The target was a SnoaL-like domain-containing protein from Streptosporangiales. Its site comprised a charged strand and loop, an acidic helix ending in nonpolar residues, and a largely uncharged patch of neighbouring strands and loops.

Target sequence: MTSLNFSRLHPALDRQLAALAARDLDGLLANYSPDAVVVRFDRTADGEAEIREMFADYMALEPELVELVHYAETDDVIFYRAVMSLAGTAYCTLGTLVLREGRIWRQTAAVETG

Starting antibody Fv: VH: QVQLQESGPGLVKPSETLSLTCTVSGFSPTHYHIHWVRQAPGKGLEWLGVIGTNGSTLYNTPFTSRLTISVDTSKNQFSLKLSSVTAADTAVYYCAREDFSKLDHWGQGTLVTVSS VL: EIVLTQSPDFQSVTPKEKVTITCRASQSVEIFLHWYQQKPDQSPKLLIKHAKVLASGIPSRFSGSGSGTDFTLTINSLEAEDAATYYCQQGYSQLLTFGQGTKLEIK

Folding the sequences together gives this model.
């Protein structure tokens, strides 16, 4: 399989996926604005320290991208639906990234349950 | 450092209202769901209810008519009120923080005894 | 309501033994099943999250497995400080439930 047979992803999403795959928490946080906010149904993370805590917990589930199911973008908004392996089980996840100055400024994320 | 601490009167008379507070620190009270759980002496854990990040509440079915959970964000405090108490409401009461479906931090608990 | 049934209710155990505790859910809770340890006069402490992930600071002799309806907590080489009551909890539903508890005592 070659990367040339896939749609090109927005660079911000590529950086997120690469940091998750590498379990690189510092690299992940570098993709966020200092005043970024991440919203899930179960909690909100505001700013670097809370976002770091949220993703440290997420990375403990050993997330792996299985399939990018739906994808849409503008220059500064990314909307996706992806199948992720979490603790060895596949889940449909979805989220939005809103960018400012090339970094994530606002994000929603959800894990869909059956 | 995440901390939750329950407080309130240890003794409540039957038919009165049990009123407790949970004071939190090390995280914003509007960024996490907060749950209340109780444990009667020698018994298991019983979930009472939750207050979400937007202040909405959900109560366990037996308690829907008697339980009120609220938050005062300016004081970093959650409150539990249980009306019309009986001896069956004697228990240790806990508040706990939810993160991704699990209760990752708990208070030390406070014993409430319902007795004349 | 999702009912969680633990087995056994009580077990008297010898140090260094392998101990297995089960939790069976009345419907699938996927991976949203968590284990807590509670020692006498203490608050519950998160032990295993999302069926199999050790919580921070938990010794590697503890492990969890399962998904869906059948879950297992294992202590591979029991230590004296592991005498406690263990609870499973599901967070699949917004109405959380706990198992009835499994008490382990040291012989």
């Amino acid at each position: 399989m070659t990367s040339l047979n896939f749609s090109r992803l927005h660079p911000a999403l590529d950086r997120q996926l690469a940091a998750l795959a590498a379990r690189d928490l510092d690299g992940l946080l570098a993709n966020y604005s200092p005043d970024a906010v991440v919203v899930r149904f179960d909690r909100t993370a505001d700013g670097e320290a809370e976002i770091r805590e949220m993703f440290a917990d997420y990375m403990a589930l050993e997330p792996e991208l299985v399939e990018l199911v739906h994808y849409a973008e503008t220059d500064d908004v990314i909307f996706y639906r992806a199948v992720m392996s979490l603790a060895g089980t596949a889940y449909c996840t979805l989220g939005t990234l809103v960018l400012r100055e090339g970094r994530i400024w606002r994000q929603t994320a959800a894990v869909e349950t059956g | 450092q995440v901390q939750l601490q329950e407080s309130g009167p240890g003794l409540v008379k039957p038919s009165e209202t049990l009123s407790l507070t949970c004071t939190v620190s090390g995280f914003s009270p509007t960024h996490y769901h907060i749950h209340w759980v109780r444990q009667a002496p020698g018994k298991g854990l019983e979930w009472l209810g939750v207050i979400g990040t937007n202040g909405s509440t959900l109560y366990n079915t037996p308690f829907t008519s008697r339980l009120t959970i609220s938050v005062d964000t300016s004081k970093n405090q959650f409150s539990l009120k249980l009306s019309s108490v009986t001896a069956a409401d004697t228990a240790v009461y806990y508040c706990a923080r939810e993160d991704f479906s699990k209760l990752d931090h708990w208070g030390q608990g406070t014993l409430v005894t319902v007795s004349s | 309501e999702i009912v969680l049934t633990q087995s056994p209710d009580f077990q008297s155990v010898t140090p260094k033994e392998k101990v297995t505790i089960t939790c069976r859910a009345s419907q699938s809770v996927e991976i949203f099943l968590h284990w807590y340890q509670q020692k006498p006069d203490q608050s519950p402490k998160l032990l295993i999250k999302h069926a199999k992930v050790l919580a921070s600071g938990i010794p590697s002799r503890f492990s969890g497995s399962g998904s869906g309806t059948d879950f297992t907590l294992t202590i591979n080489s029991l230590e004296a400080e592991d005498a406690a009551t263990y609870y499973c909890q599901q967070g699949y539903s917004q109405l959380l439930t706990f198992g009835q508890g499994t008490k382990l005592e040291i012989k």

Residues were numbered sequentially along each chain, not by an antibody convention. All structures and outcomes were computed rather than measured, each effect coming from a comparison of predicted interfaces. Every mutant was built on and compared with the incumbent, the best design up to that point.

The first mutant changed heavy-chain histidine 31 to isoleucine and histidine 33 to tryptophan. The predicted outcome was a large loss of affinity. Heavy-chain His31 had paired its backbone with target Thr44 and hydrogen-bonded to target Glu50, while heavy-chain His33 lay against target Asp42. Isoleucine offered no side-chain hydrogen bond, which may have mattered, but the mutant could not be placed reliably and neither substitution could be singled out.

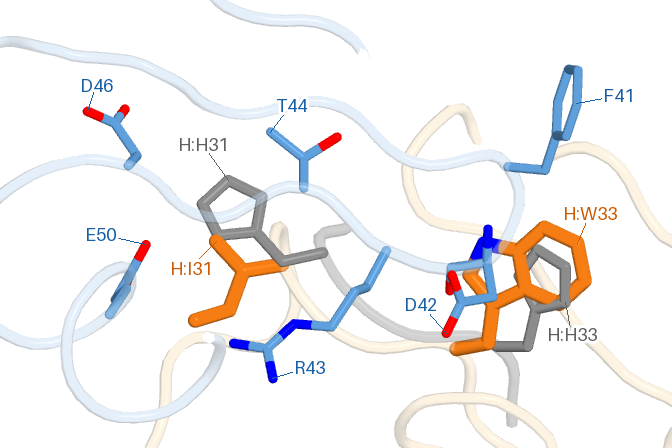
Heavy-chain histidine 31 to isoleucine and histidine 33 to tryptophan, with old side chains gray, new ones orange, and target residues including Asp42, Thr44 and Glu50 blue. The close-ups each come from a single predicted structure, whose polar contacts are dashed; the text goes by what most predictions agree on, which may be fewer bonds.

Taken as a pair, light-chain lysine 52 to threonine and valine 53 to tryptophan were predicted to make binding much less tight than in the incumbent. Light-chain Lys52 had hydrogen-bonded to the backbone of target Ala87, and light-chain Val53 had rested on target Ala60. No dependable complex emerged; threonine may have been too short, or tryptophan too bulky.

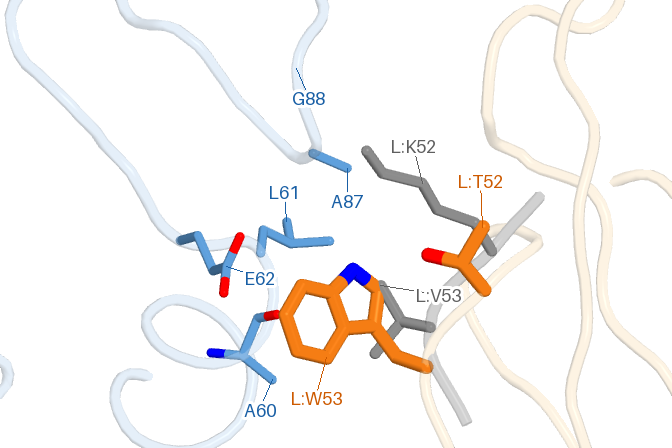
Light-chain lysine 52 to threonine and valine 53 to tryptophan, near target Ala60 and Ala87.

As a result of changing light-chain lysine 52 to methionine and valine 53 to leucine, modelled affinity fell sharply. Even these milder substitutions left the binding geometry uncertain. This suggested a need for the lysine amine near target Ala87, the compact valine near target Ala60, or both.

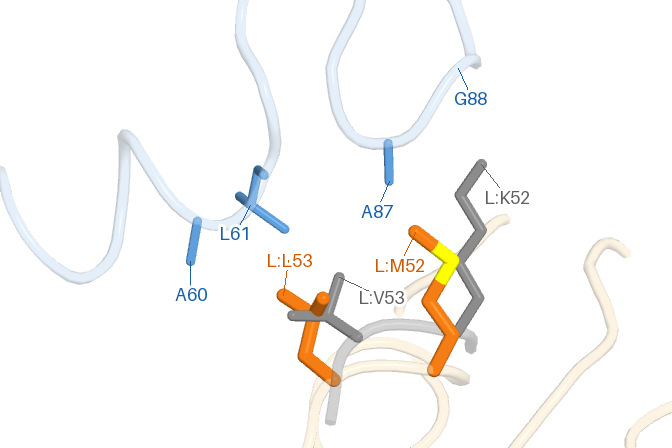
Light-chain lysine 52 to methionine and valine 53 to leucine, near target Ala60 and Ala87.

Against the incumbent, heavy-chain glutamate 98 to tyrosine with light-chain tyrosine 92 to lysine gave much stronger predicted binding. Heavy-chain Glu98 had only grazed target Asp42, whereas tyrosine packed against it, plausibly replacing charge repulsion with useful contact. Light-chain position 92 remained marginal to target Thr113 and Gly114, and light-chain Val53 left target Ala60. Both substitutions were carried forward, their separate contributions unresolved.

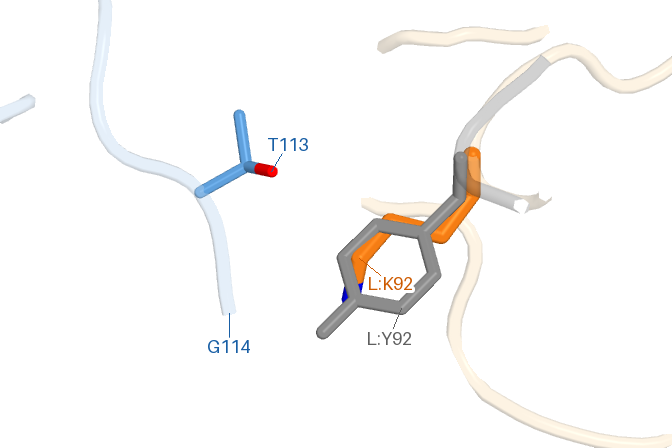
Light-chain tyrosine 92 to lysine, beside target Thr113 and Gly114.

For heavy-chain arginine 97 to tyrosine and phenylalanine 100 to leucine, the prediction was a large loss of affinity. Heavy-chain Arg97 had formed a salt bridge with target Glu53. Heavy-chain Phe100 had contacted target Leu61 and Val111 while its backbone bonded to target Asp42. Lost charge or reduced nonpolar bulk could have been responsible, but the model was too uncertain to show which.

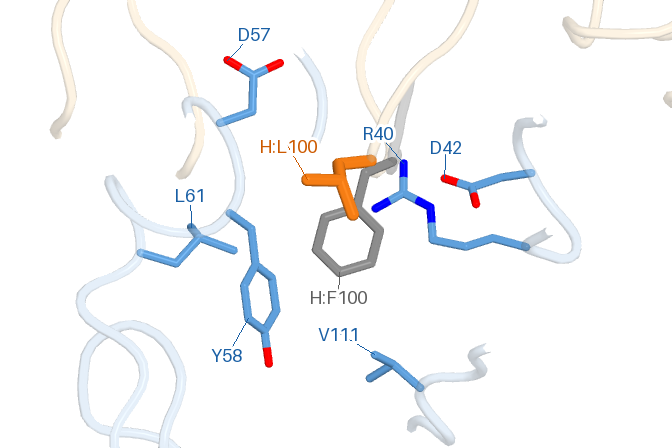
Heavy-chain phenylalanine 100 to leucine, among target Asp42, Leu61 and Val111.

The mutant combining heavy-chain aspartate 99 to tyrosine with light-chain isoleucine 31 to tryptophan was expected to bind far less tightly than the incumbent. Heavy-chain Asp99 had bridged target Arg40 and Arg43, and light-chain Ile31 had fitted against target Leu86, Ala87 and Tyr91. No reliable arrangement was found, perhaps because the arginines lost their partner or the larger rings did not fit.

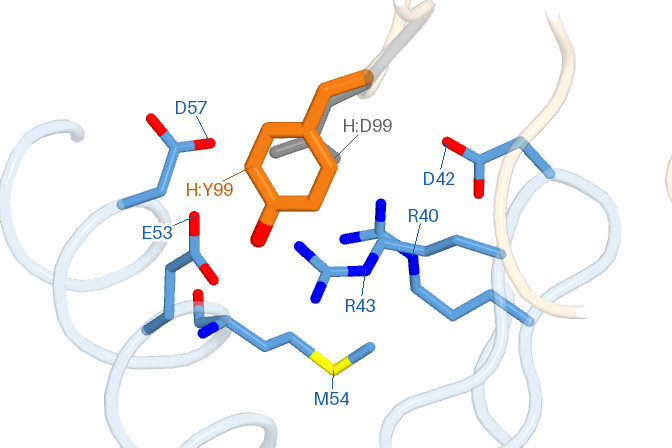
Heavy-chain aspartate 99 to tyrosine, overlaid on the earlier design's pose, near target Arg40 and Arg43.

After the substitutions of heavy-chain histidine 33 to lysine and light-chain histidine 50 to methionine, predicted affinity roughly held. The new residues kept the old contacts, with target Asp42 and Leu61 respectively, and light-chain Val53 regained target Ala60. The lysine formed no salt bridge despite its acidic neighbour, and the incumbent was retained.

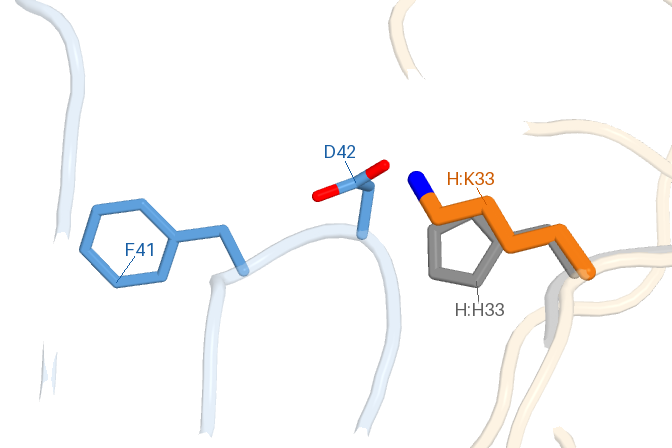
Heavy-chain histidine 33 to lysine, beside target Phe41 and Asp42.

Compared with the incumbent, heavy-chain tyrosine 32 to phenylalanine with histidine 33 to tryptophan was computed to bind more strongly. Heavy-chain Phe32 still lay against target Arg43, without the former hydrogen bond. Heavy-chain Trp33 covered target Phe41 as well as Asp42, so its broader ring probably suited this loop. Light-chain Val53 again met target Ala60. Both substitutions were kept. Tryptophan's acceptance here pointed to the isoleucine as the first mutant's problem, although the backgrounds differed.

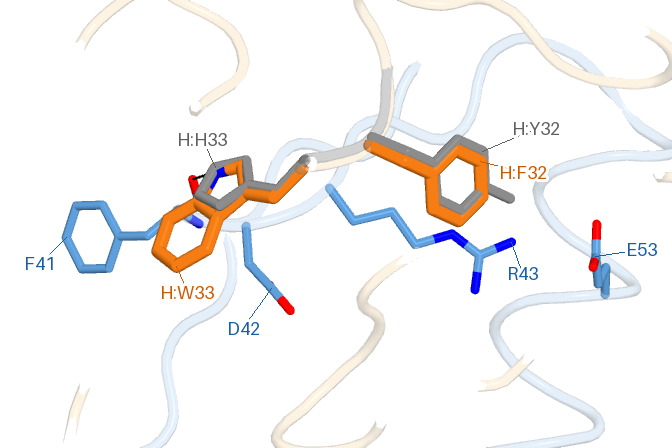
Heavy-chain tyrosine 32 to phenylalanine and histidine 33 to tryptophan, near target Phe41, Asp42 and Arg43.

Heavy-chain glycine 52 to glutamate was then paired with light-chain phenylalanine 32 to methionine. The predicted outcome was a gain of affinity, and both entered the incumbent. Heavy-chain position 52 had no persistent target contact in either form, and light-chain Met32 kept the contacts with target Tyr91 and Thr113. Nearby, light-chain Glu30 gained a hydrogen bond to the backbone of target Gly114, and light-chain Lys92 settled on target Thr113. Salt bridges disappeared between heavy-chain Arg97 and target Glu53, and from heavy-chain Lys102 and light-chain Lys49 to target Asp57. Flexible methionine may have let its neighbours sit closer, but the contacts did not clearly explain the gain.

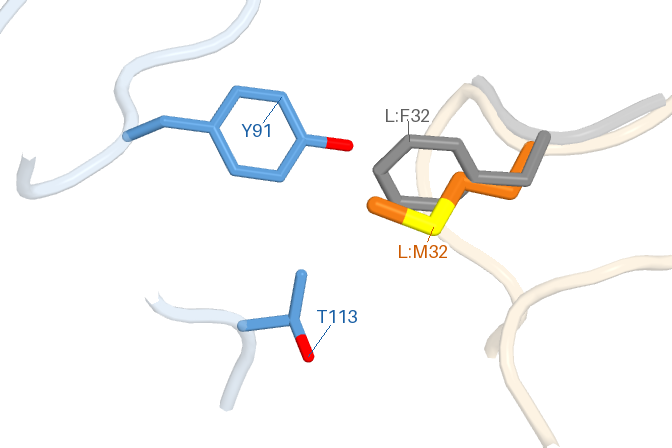
Light-chain phenylalanine 32 to methionine, beside target Tyr91 and Thr113.

Taken together, heavy-chain phenylalanine 32 to leucine and aspartate 99 to glutamine were expected to loosen binding greatly. Both original residues had leaned on target Arg43, and the aspartate had paired with that residue and target Arg40. The mutant had no trustworthy placement. This second setback on removing the aspartate suggested that its charge mattered, although it was never changed alone.

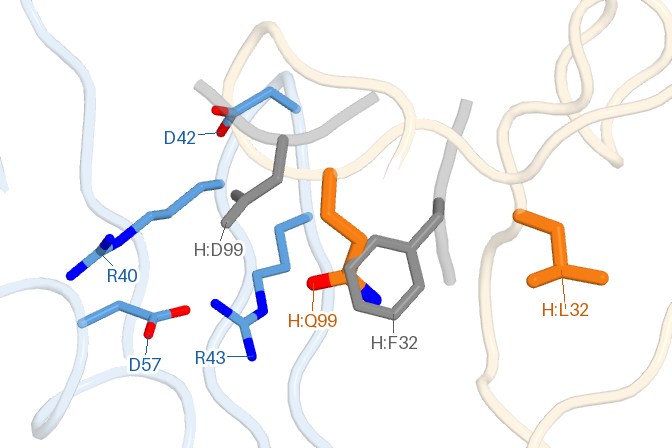
Heavy-chain phenylalanine 32 to leucine and aspartate 99 to glutamine, near target Arg40 and Arg43.

On changing heavy-chain histidine 31 to tyrosine and light-chain glutamate 30 to histidine, modelled affinity decreased. Heavy-chain Tyr31 preserved the backbone pairing with target Thr44 but hydrogen-bonded to target Asp46 instead of Glu50. Light-chain His30 only brushed the surface, giving up the bonds to target Tyr91 and Gly114, and light-chain Lys92 left target Thr113. A restored bridge from light-chain Lys49 to target Asp57 evidently did not compensate.

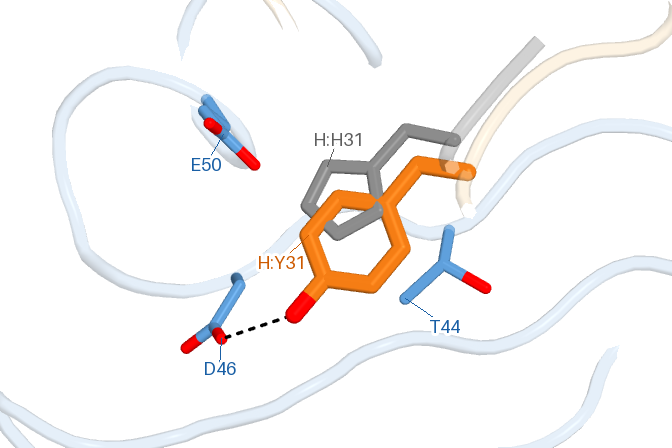
Heavy-chain histidine 31 to tyrosine, near target Thr44, Asp46 and Glu50.

Relative to the incumbent, heavy-chain histidine 31 to lysine with light-chain isoleucine 31 to glutamate gave weaker predicted binding. Heavy-chain Lys31 made a salt bridge with target Glu50. Light-chain Glu31, however, traded target Leu86, Ala87 and Tyr91 for a hydrogen bond to target Thr89, and light-chain Glu30 also lost target Tyr91. Placing a charge at this largely nonpolar patch was a plausible cause.

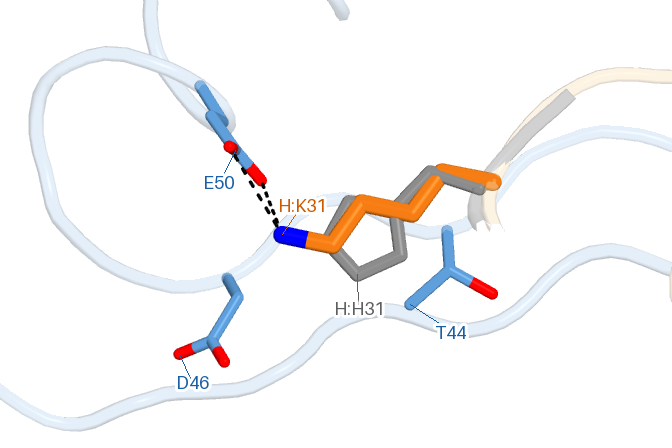
Heavy-chain histidine 31 to lysine, near target Thr44, Asp46 and Glu50.

For heavy-chain threonine 53 to tyrosine and light-chain glutamate 30 to leucine, the computed outcome was a loss of affinity. The threonine had skimmed target Phe41, and the tyrosine found no stable contact. Light-chain Leu30 stayed against target Tyr91 without hydrogen bonds, while light-chain Ile31 and Lys92 lost target Leu86 and Thr113 respectively, suggesting a looser fit along this edge.

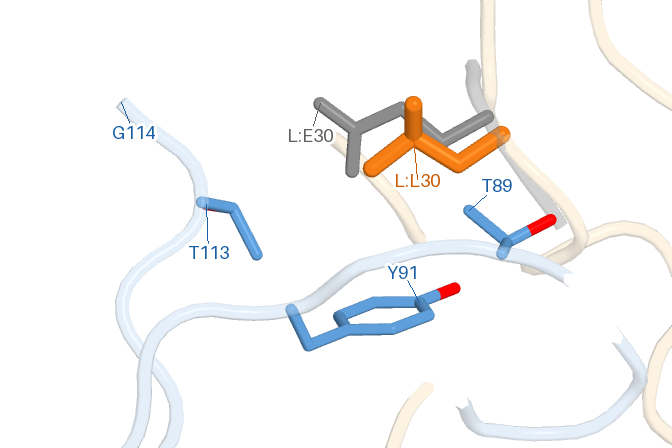
Light-chain glutamate 30 to leucine, near target Tyr91, Thr113 and Gly114.

The mutant carrying heavy-chain tryptophan 33 to lysine and light-chain methionine 32 to phenylalanine was predicted to bind less tightly than the incumbent. Heavy-chain Lys33 kept target Asp42 but lost the tryptophan's packing and hydrogen bond at target Phe41. Light-chain Phe32 kept the methionine's partners, yet light-chain Ile31 lost its backbone bond to target Tyr91, and light-chain Lys92 left target Thr113. Salt bridges to target Glu53 and Asp57 returned, apparently without making up the difference.

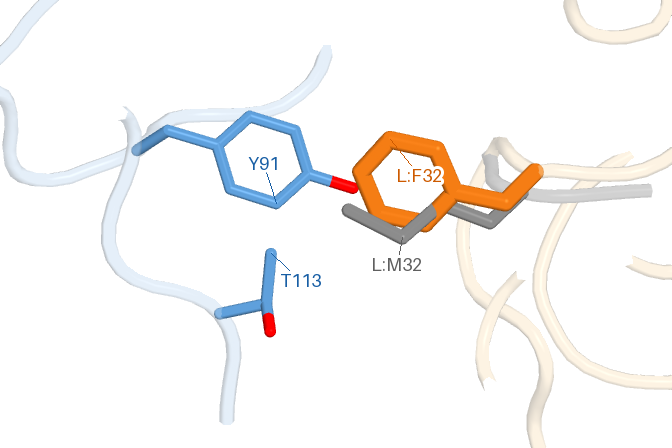
Light-chain methionine 32 to phenylalanine, beside target Tyr91 and Thr113.

As a result of heavy-chain threonine 53 to aspartate and light-chain glutamate 30 to arginine, predicted affinity dropped steeply. Heavy-chain Asp53 made only glancing contact with target Phe41 and Thr44. Light-chain Arg30 bonded to the backbone of target Ala90 in place of the bonds to target Tyr91 and Gly114, and light-chain Lys92 lost target Thr113. Three salt bridges to the target helix re-formed, so the contacts did not readily account for the size of the drop.

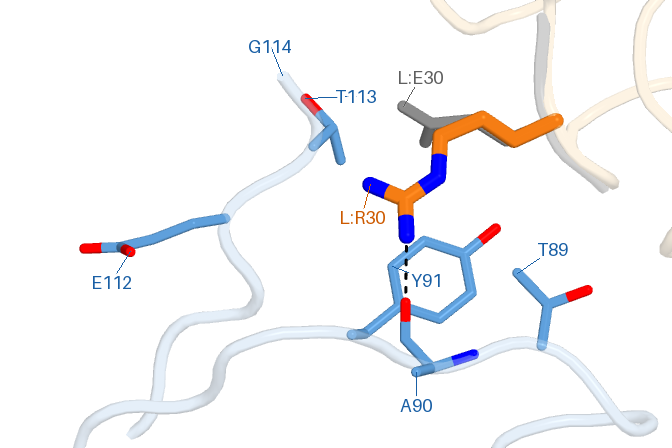
Light-chain glutamate 30 to arginine, near target Ala90, Tyr91 and Gly114.

Set against the incumbent, heavy-chain histidine 31 to serine with light-chain methionine 32 to phenylalanine was modelled as weaker. Heavy-chain Ser31 retained target Thr44 but no longer reached target Glu50. Light-chain Glu30 and Lys92 lost target Gly114 and Thr113 respectively, the same contacts that had appeared when methionine was introduced. Either substitution could have contributed.

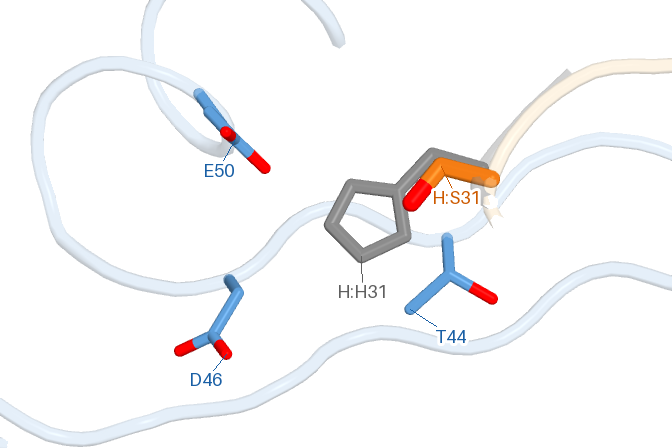
Heavy-chain histidine 31 to serine, near target Thr44, Asp46 and Glu50.

Light-chain glutamate 30 to glutamine was combined with light-chain lysine 92 to glutamine. The prediction was essentially no change in affinity, and the incumbent stood. Light-chain Gln30 lay against target Thr89 and Tyr91 without the former hydrogen bonds, suggesting that those bonds were dispensable here. Light-chain Gln92 kept target Thr113, light-chain Met32 lost it, and light-chain Lys49 regained its bridge to target Asp57.

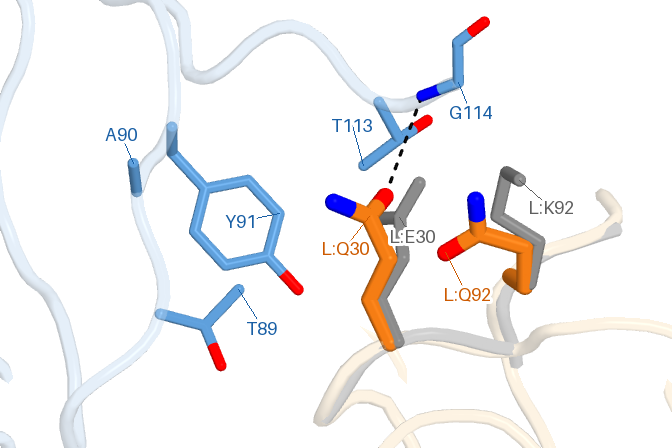
Light-chain glutamate 30 to glutamine and lysine 92 to glutamine, near target Thr89, Tyr91 and Thr113.

The best design overall carried heavy-chain Phe32, Trp33, Glu52 and Tyr98 with light-chain Met32 and Lys92. Its interface was confidently modelled, and its predicted binding was far stronger than that of the starting antibody.

Final sequence: VH: QVQLQESGPGLVKPSETLSLTCTVSGFSPTHFWIHWVRQAPGKGLEWLGVIETNGSTLYNTPFTSRLTISVDTSKNQFSLKLSSVTAADTAVYYCARYDFSKLDHWGQGTLVTVSS VL: EIVLTQSPDFQSVTPKEKVTITCRASQSVEIMLHWYQQKPDQSPKLLIKHAKVLASGIPSRFSGSGSGTDFTLTINSLEAEDAATYYCQQGKSQLLTFGQGTKLEIK

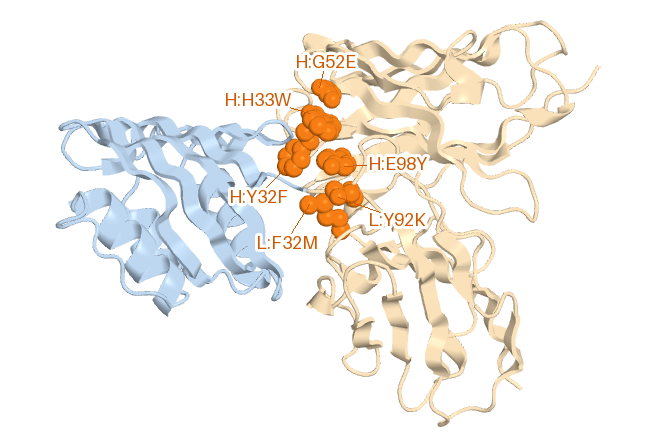
The whole final complex, with the target pale blue, the binder pale orange and side chains that differ from the start as orange spheres.

Because substitutions always came in pairs, preferences at single positions remained inferences. Along target residues 40 to 44, the predictions favoured an acid at heavy-chain 99 facing the two arginines, with aromatic residues at heavy-chain 32, 33, 98 and 100, the last also covering target Leu61 and Val111. They favoured histidine at heavy-chain 31, linking target Thr44 and Glu50. Around target Tyr91 and Thr113, they favoured glutamate or glutamine at light-chain 30, nonpolar isoleucine at 31, flexible methionine at 32 and a long polar side chain at 92.

The predictions disfavoured mutants that removed heavy-chain Asp99 or His31, placed charge or a large ring at light-chain 31, put histidine, leucine or arginine at light-chain 30, or replaced light-chain Lys52 and Val53 together. Additional salt bridges to the target's acidic helix did not track with better predicted binding, which appeared to depend more on close fit at the target's Phe41 loop and Tyr91 patch.